The target is a cyclic nucleotide-binding domain-containing protein from Cytophagales: MDLKKYILEEVKPQHSNAVLGVRRFQKGEYIYMPPTKPNEVFQMVSGVVKIGSYTIDGDEVCYDFLFRQEVFGNLSYLNGQFFEFAKAVTDCELTTYDLSFYKKIIVHDHLVSEWFNRMVVSRWCKVETKLFKICTLSPMDRILSLFQEMDQKIEDSNGKFIHLPSLMTDLEISQLTGLTRQTVAKLLKSYQRVYGMPLFKTKKIKSLNNQSLQK

The starting binder is a nanobody: QVQLVESGGSLVQPGGSLRLSCAASGRTFKVFEMGWFRQAPGKEREFVAAIGWRSGVANYADSAKGRFTLSRDNTKNTVYLQMNSLKPDDTAVYYCAALVLYSGPKPIPYYLYWGQGTQVTVSS

Predicted complex (target, then binder):
Amino acid sequence: MDLKKYILEEVKPQHSNAVLGVRRFQKGEYIYMPPTKPNEVFQMVSGVVKIGSYTIDGDEVCYDFLFRQEVFGNLSYLNGQFFEFAKAVTDCELTTYDLSFYKKIIVHDHLVSEWFNRMVVSRWCKVETKLFKICTLSPMDRILSLFQEMDQKIEDSNGKFIHLPSLMTDLEISQLTGLTRQTVAKLLKSYQRVYGMPLFKTKKIKSLNNQSLQK
Amino acid sequence: QVQLVESGGSLVQPGGSLRLSCAASGRTFKVFEMGWFRQAPGKEREFVAAIGWRSGVANYADSAKGRFTLSRDNTKNTVYLQMNSLKPDDTAVYYCAALVLYSGPKPIPYYLYWGQGTQVTVSS
């Protein structure tokens, strides 16, 4: 479902400019961060956004990279606390939905409700899949699985094409795979020596007859 | 098991061109990444170029940039390495490599497969 199109063409709210908007963010800008409680839900149009939270020491922890029509924000269902940040990783364009309006249509419009429930289940399964990989895959296979997921080309809000693996730091890779930053750095260096980085972006790869580095 | 079959290696003159191909075949697998490595006599195997299967984005070693072009045919599980402006330093056995996963009911580790190699010789 294209939610913005559906709202404009089928829901036809009396004041569409009051419930829908467009916002642009430059690379490095925060869409929101604690303690701010945004009064909007956001949807990706172009570019990449990082969502995460903070350690007790105030260090950022990456939870995910969002792109291509993915929706994020605080629906205020959990009593009180919203510790998520959202940060533009590229120049971004977002559709914004008024929070009160969004919360109404996900309950009262049967088609939007079905779409929302599918999205929630998809996000739930994504988290379970991440946990499953941490429990069952070798450290290197977790990294390879992440790079396979990220092996995509997207457009930022200025029309620039970006290969998603180029956006990740070793720290973010470590957080997305449940590894230490030191382990990620070691494994990527070993991989660059034998295979390719980000699997394919490498300046120095020395290869030996070793089919089984992953095992 | 996945088999990689390279073809197209031959003798060419300096400044010449050559096109290598590599086809992956086997049971129930998906390609994640394919590419080329090379090994000259007495040297270690070195990366040449690789392509991400989903994105189609290719990456090249510095020695290959501007001279070599990697492309893929998704329907045939095949990569092509177009090599232009060949130099004597490009003389090597060229190995196809594929990082694959098998389809199945459970999480499947990634496997790296190598071809047997194809000889490229650049000499006057």

The site spans target helices and neighboring loops and strands. The nanobody's CDR1 loop rests on target F147, Q148, L199 and F200, CDR2 hydrogen-bonds to target D151, and CDR3 lies along the helix carrying D141 and L144. Numbering is sequential along each chain and follows no antibody scheme. None of these binders has been made or tested, so all structures and binding effects are predictions.

What does L112D in CDR3 do to the starting design?

Prediction: The change is strongly disfavored. L112 lies against target Y195, and with aspartate there the calculation finds no reliable binding pose. Losing a nonpolar contact may be costly in this particular sequence.

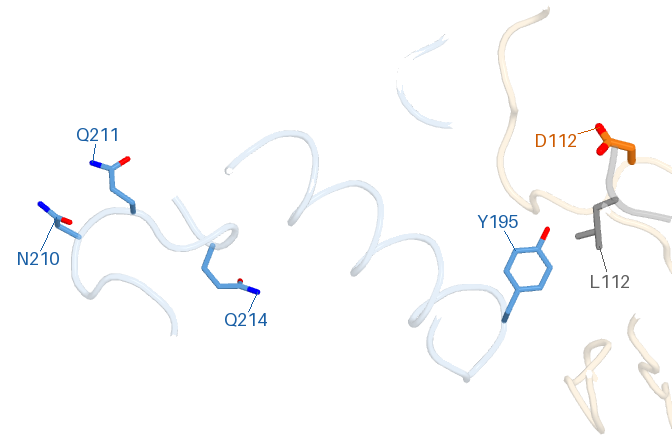
L112D near target Y195, with the old side chain gray, the new one orange and target residues blue. Each close-up shows one of several predicted models, with close polar atoms joined by dashes; some don't hold up in repeat predictions, and the text doesn't count them.

How does Y110V, also in CDR3, fare?

Prediction: It is harmful. Y110 covers target D141, L144, S145 and Q148 and hydrogen-bonds to Q148. The variant has no dependable pose, perhaps because valine offers neither tyrosine's reach nor a hydroxyl group.

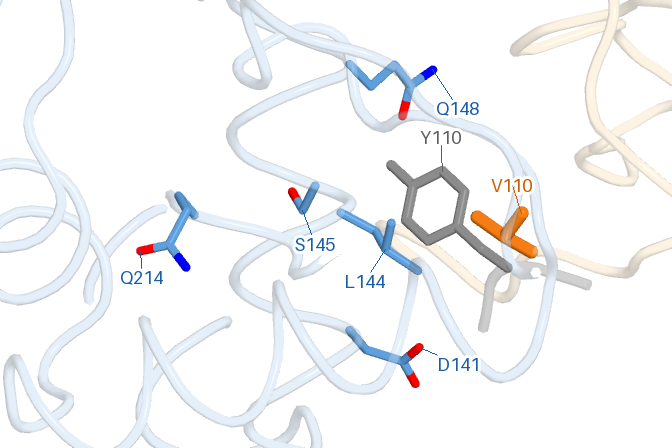
Y110V beside target D141, L144, S145 and Q148.

What about V57S in CDR2?

Prediction: The effect is strongly negative. V57 sits against target K153 and H163, and the serine variant cannot be placed with confidence. This spot probably needs more nonpolar surface than serine supplies.

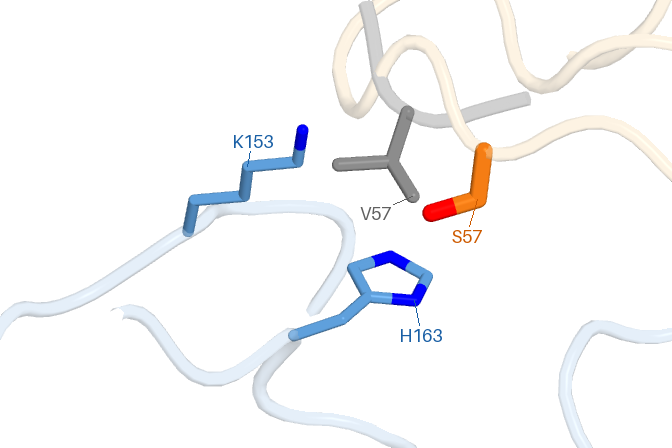
V57S with target K153 and H163.

What happens with A50W in CDR2?

Prediction: It is very harmful. A50 has no consistent target contact, yet tryptophan leaves the complex without a reliable pose. The large ring may crowd the interface or the binder's own loops.

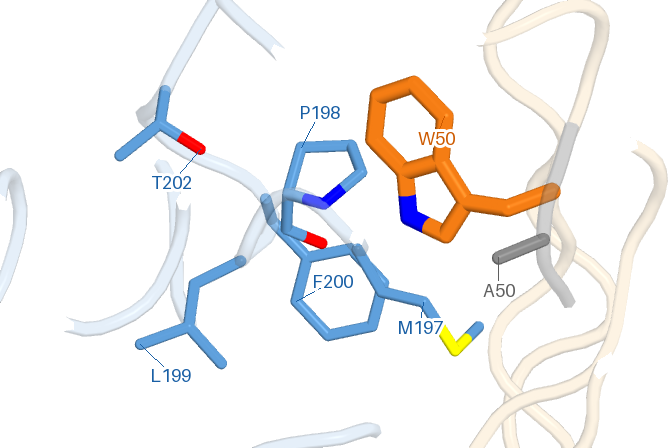
A50W near target M197, P198, L199 and F200.

Does K30D in CDR1 make a difference?

Prediction: It is helpful, and this becomes the working design. Neither residue touches the target steadily, although binder L99 gains a contact with target Y191. The charge reversal may act indirectly, but the local contacts do not explain it.

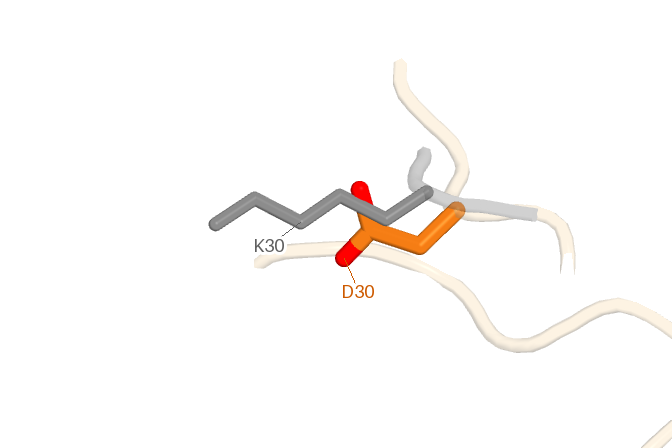
K30D, with no target residue close enough to draw.

What comes of adding G52Y in CDR2?

Prediction: The calculation favors it, and it joins the working design. Glycine only grazes target D151 and F200. Tyrosine packs against target H163, L199 and F200 and hydrogen-bonds to the backbone of P198, L199 and F200, apparently filling unused space. The pose shifts, bringing binder N59 onto target P198 and taking binder E33 off target F200.

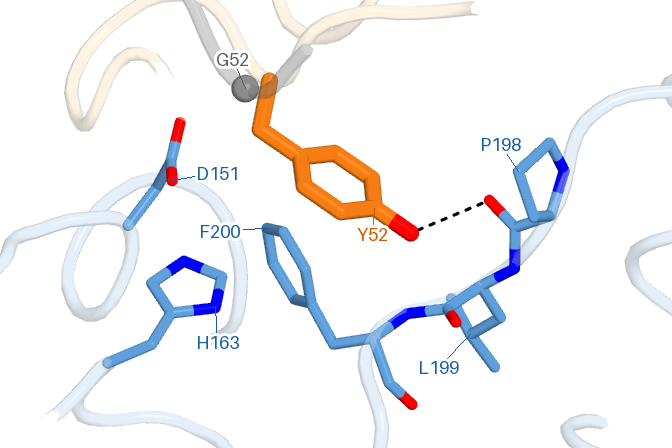
G52Y among target D151, H163, P198, L199 and F200.

And P109R in CDR3?

Prediction: The effect is positive, so the working design now carries K30D/G52Y/P109R. Both residues merely brush target D141. Arginine might be attracted to that acid, but no salt bridge appears. Elsewhere, binder F47 regains contact with target I205, while binder P107 leaves target F132 and L137.

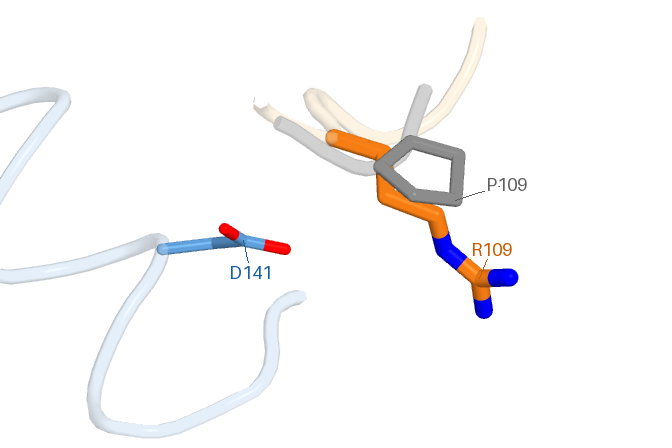
P109R near target D141, with the old binder laid onto the new pose.

How does the working design respond to E33S in CDR1?

Prediction: The change is strongly disfavored. E33 hydrogen-bonds to target Y191 and leans on M197. Serine is probably too short to do the same, and no convincing pose emerges.

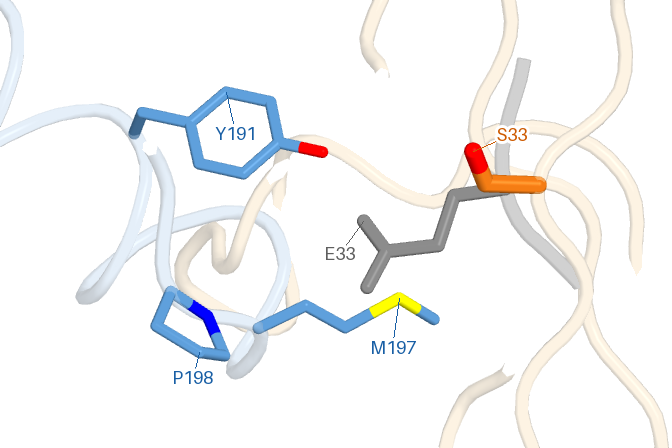
E33S laid onto the earlier pose, near target Y191, M197 and P198.

What does L99P do in CDR3?

Prediction: It is very harmful. Proline keeps leucine's contacts with target Y191 and Y195 and adds M197. However, the pose shifts, breaking the backbone-to-backbone hydrogen bond from binder S55 to target D151 and the bond from binder Y110 to target Q148. Proline's rigid backbone may be responsible.

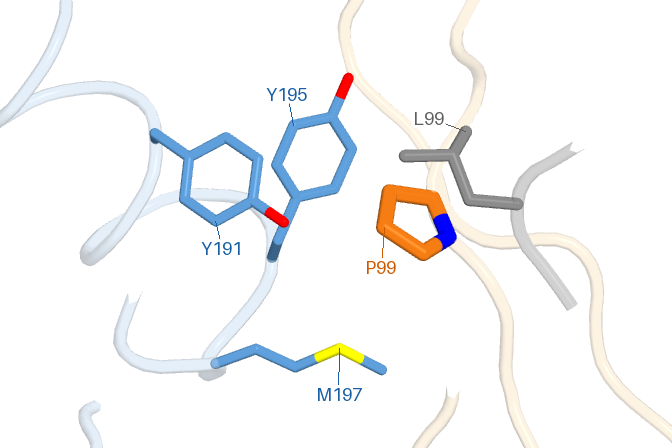
L99P with target Y191, Y195 and M197.

What about F32L/S55T, across CDR1 and CDR2?

Prediction: The effect is strongly negative. F32 nestles among target L144, F147, Q148 and L199, whereas leucine reaches only Q148. T55 keeps a side-chain hydrogen bond to target D151 but loses serine's backbone bonds there and its bond to H163. Either change could contribute.

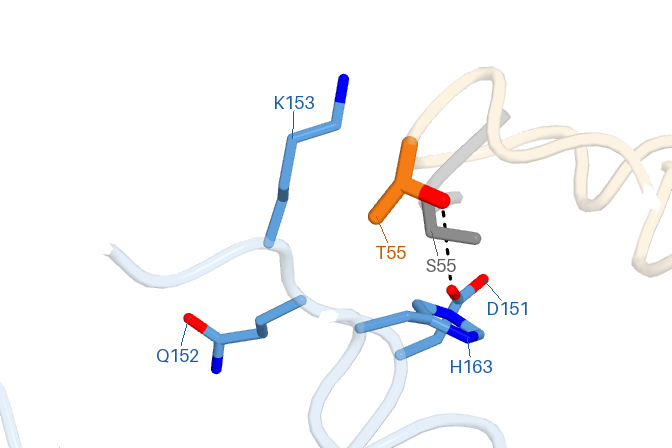
S55T with target D151, Q152, K153 and H163.

How does F32Y fare?

Prediction: It is harmful. The ring still meets target L144, F147 and Q148 but loses L199. The added hydroxyl may fit poorly in this largely nonpolar patch.

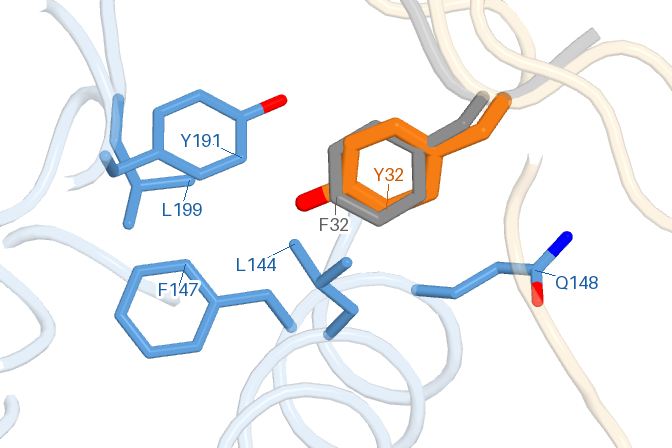
F32Y among target L144, F147, Q148, Y191 and L199.

What happens with Y110S?

Prediction: It is harmless but brings no gain, and is not kept. Serine gives up tyrosine's helix packing and bond to target Q148, and instead hydrogen-bonds to target D141 and Y195. Binder L101 moves onto target L144 and Q148, which may compensate for the missing ring.

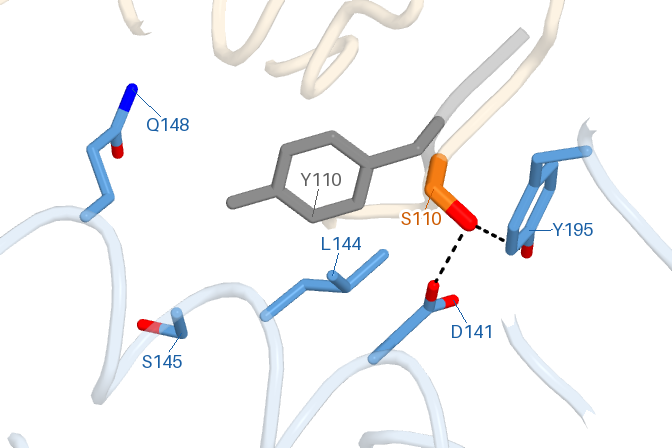
Y110S with target D141, L144, S145, Q148 and Y195.

What does S55T/G56D do to CDR2?

Prediction: The pair is strongly disfavored. T55 gains target K153 but again loses the backbone bonds to D151, while position 56 makes no steady contact before or after. The pose shifts, and binder E33 and Y52 lose their bonds to target Y191 and P198, respectively. Threonine is a suspect, though it is never tried alone.

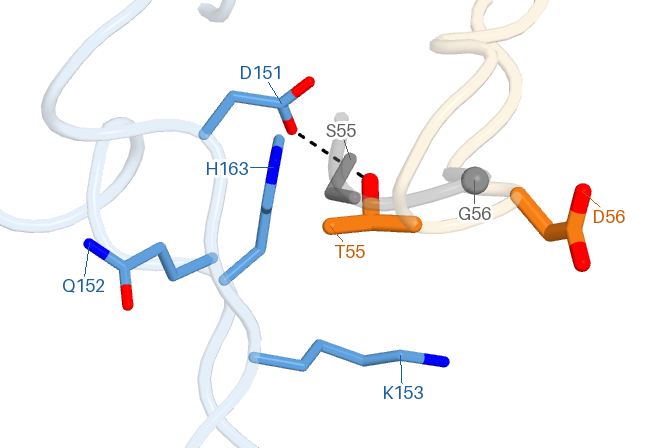
S55T/G56D near target D151, Q152, K153 and H163.

And L99M?

Prediction: The effect is neutral, and leucine stays. Methionine touches the same target residues, Y191 and Y195, suggesting that another flexible nonpolar side chain can do this job.

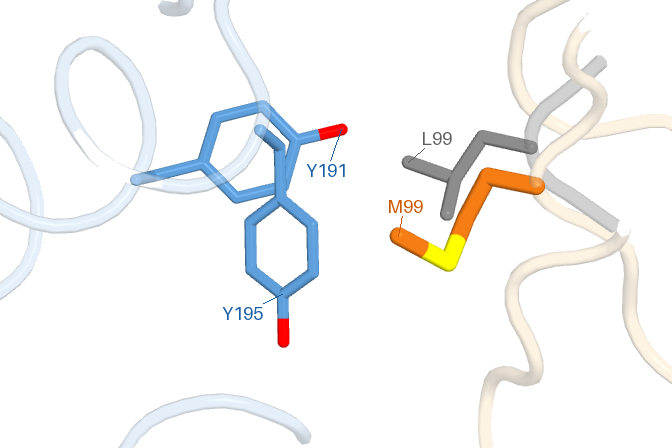
L99M beside target Y191 and Y195.

What follows from F32G?

Prediction: The effect is negative. The ring's packing against target L144, F147, Q148 and L199 disappears, and glycine only skims Q148 and D151. Binder S55 also loses a backbone bond to target D151, so the ring may help seat CDR2.

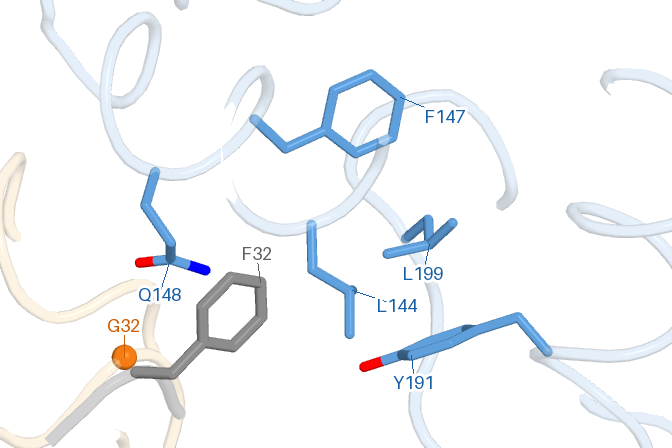
F32G with target L144, F147, Q148, Y191 and L199.

How does F32L/S55D compare with the working design?

Prediction: It is very harmful, with no trustworthy pose. Leucine removes the aromatic ring, and aspartate puts a negative charge where serine bonds to the acidic target D151. Lost packing and repulsion are both plausible, and this design cannot separate them.

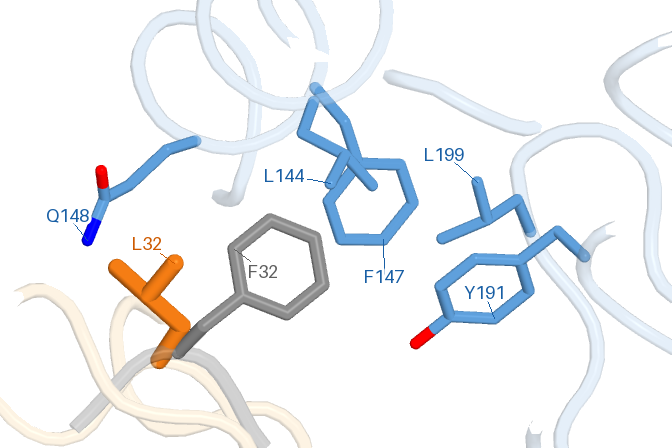
F32L laid onto the earlier pose, near target L144, F147, Q148 and L199.

What about L101M/L112D in CDR3?

Prediction: The pair is favored and enters the working design. M101, like leucine, only grazes target Q148. D112 loses leucine's contact with target L213 but stays against Y195 and adds a hydrogen bond to it. The pose shifts, bringing binder F37 onto target Y195, binder F47 onto target G196 and binder Y52 onto target M197. L112D alone is strongly disfavored in the starting design, so the difference may come from L101M, the earlier changes or both.

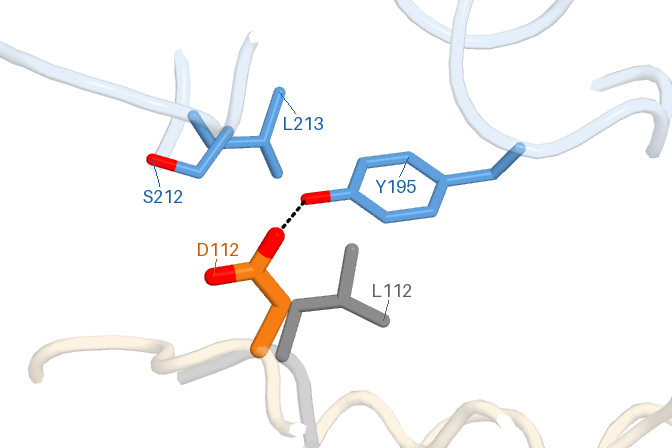
L112D with target Y195, S212 and L213.

Does Y111S in CDR3 matter?

Prediction: It is harmless, with no advantage, and is not carried forward. Neither residue holds a target contact. The pose shifts, with gains and losses that may cancel: binder Y52, for example, trades target F147 for H163.

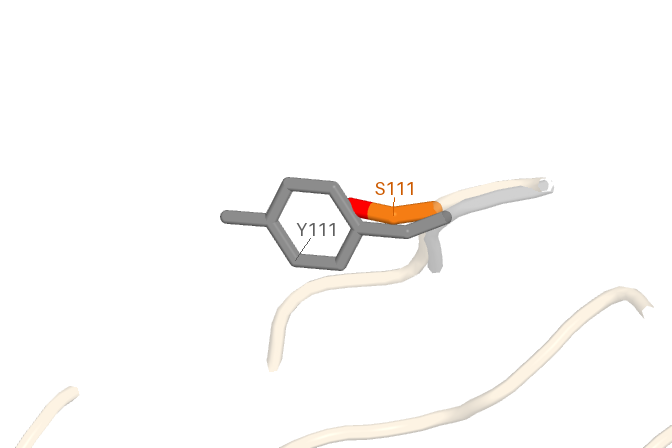
Y111S, with no target residue close enough to draw.

The best design overall carries K30D/G52Y/L101M/P109R/L112D and is predicted to be far better than the start, with a confidently modelled interface: QVQLVESGGSLVQPGGSLRLSCAASGRTFDVFEMGWFRQAPGKEREFVAAIYWRSGVANYADSAKGRFTLSRDNTKNTVYLQMNSLKPDDTAVYYCAALVMYSGPKPIRYYDYWGQGTQVTVSS

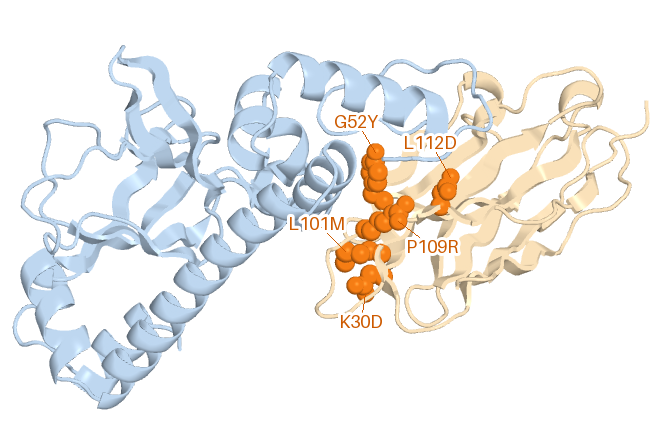
The final complex, with the target pale blue, the binder pale orange and side chains that differ from the start as orange spheres.

So what does this target want from a binder? The predictions favor phenylalanine at binder position 32, against target L144, F147, Q148 and L199, and tyrosine at 52, which both packs on the target's M197 to L199 loop and bonds to its backbone. Around these rings they favor well-placed polar groups: E33 reaching target Y191, and a small S55 pairing backbones with target D151.

Nonpolar side chains suit binder positions 57 (valine) and 99 (leucine or methionine). At 110, tyrosine covers the target helix and serine is tolerated, whereas valine is disfavored in the starting design. Binder D30 and R109 are favored without firm contacts, and D112, bonded to target Y195, is favored only in the later design that also carries M101.

The calculations argue against tryptophan at binder position 50, proline at 99, serine at 33 or 57, and the replacements tried for F32 and S55, although the evidence at 55 comes only from paired changes.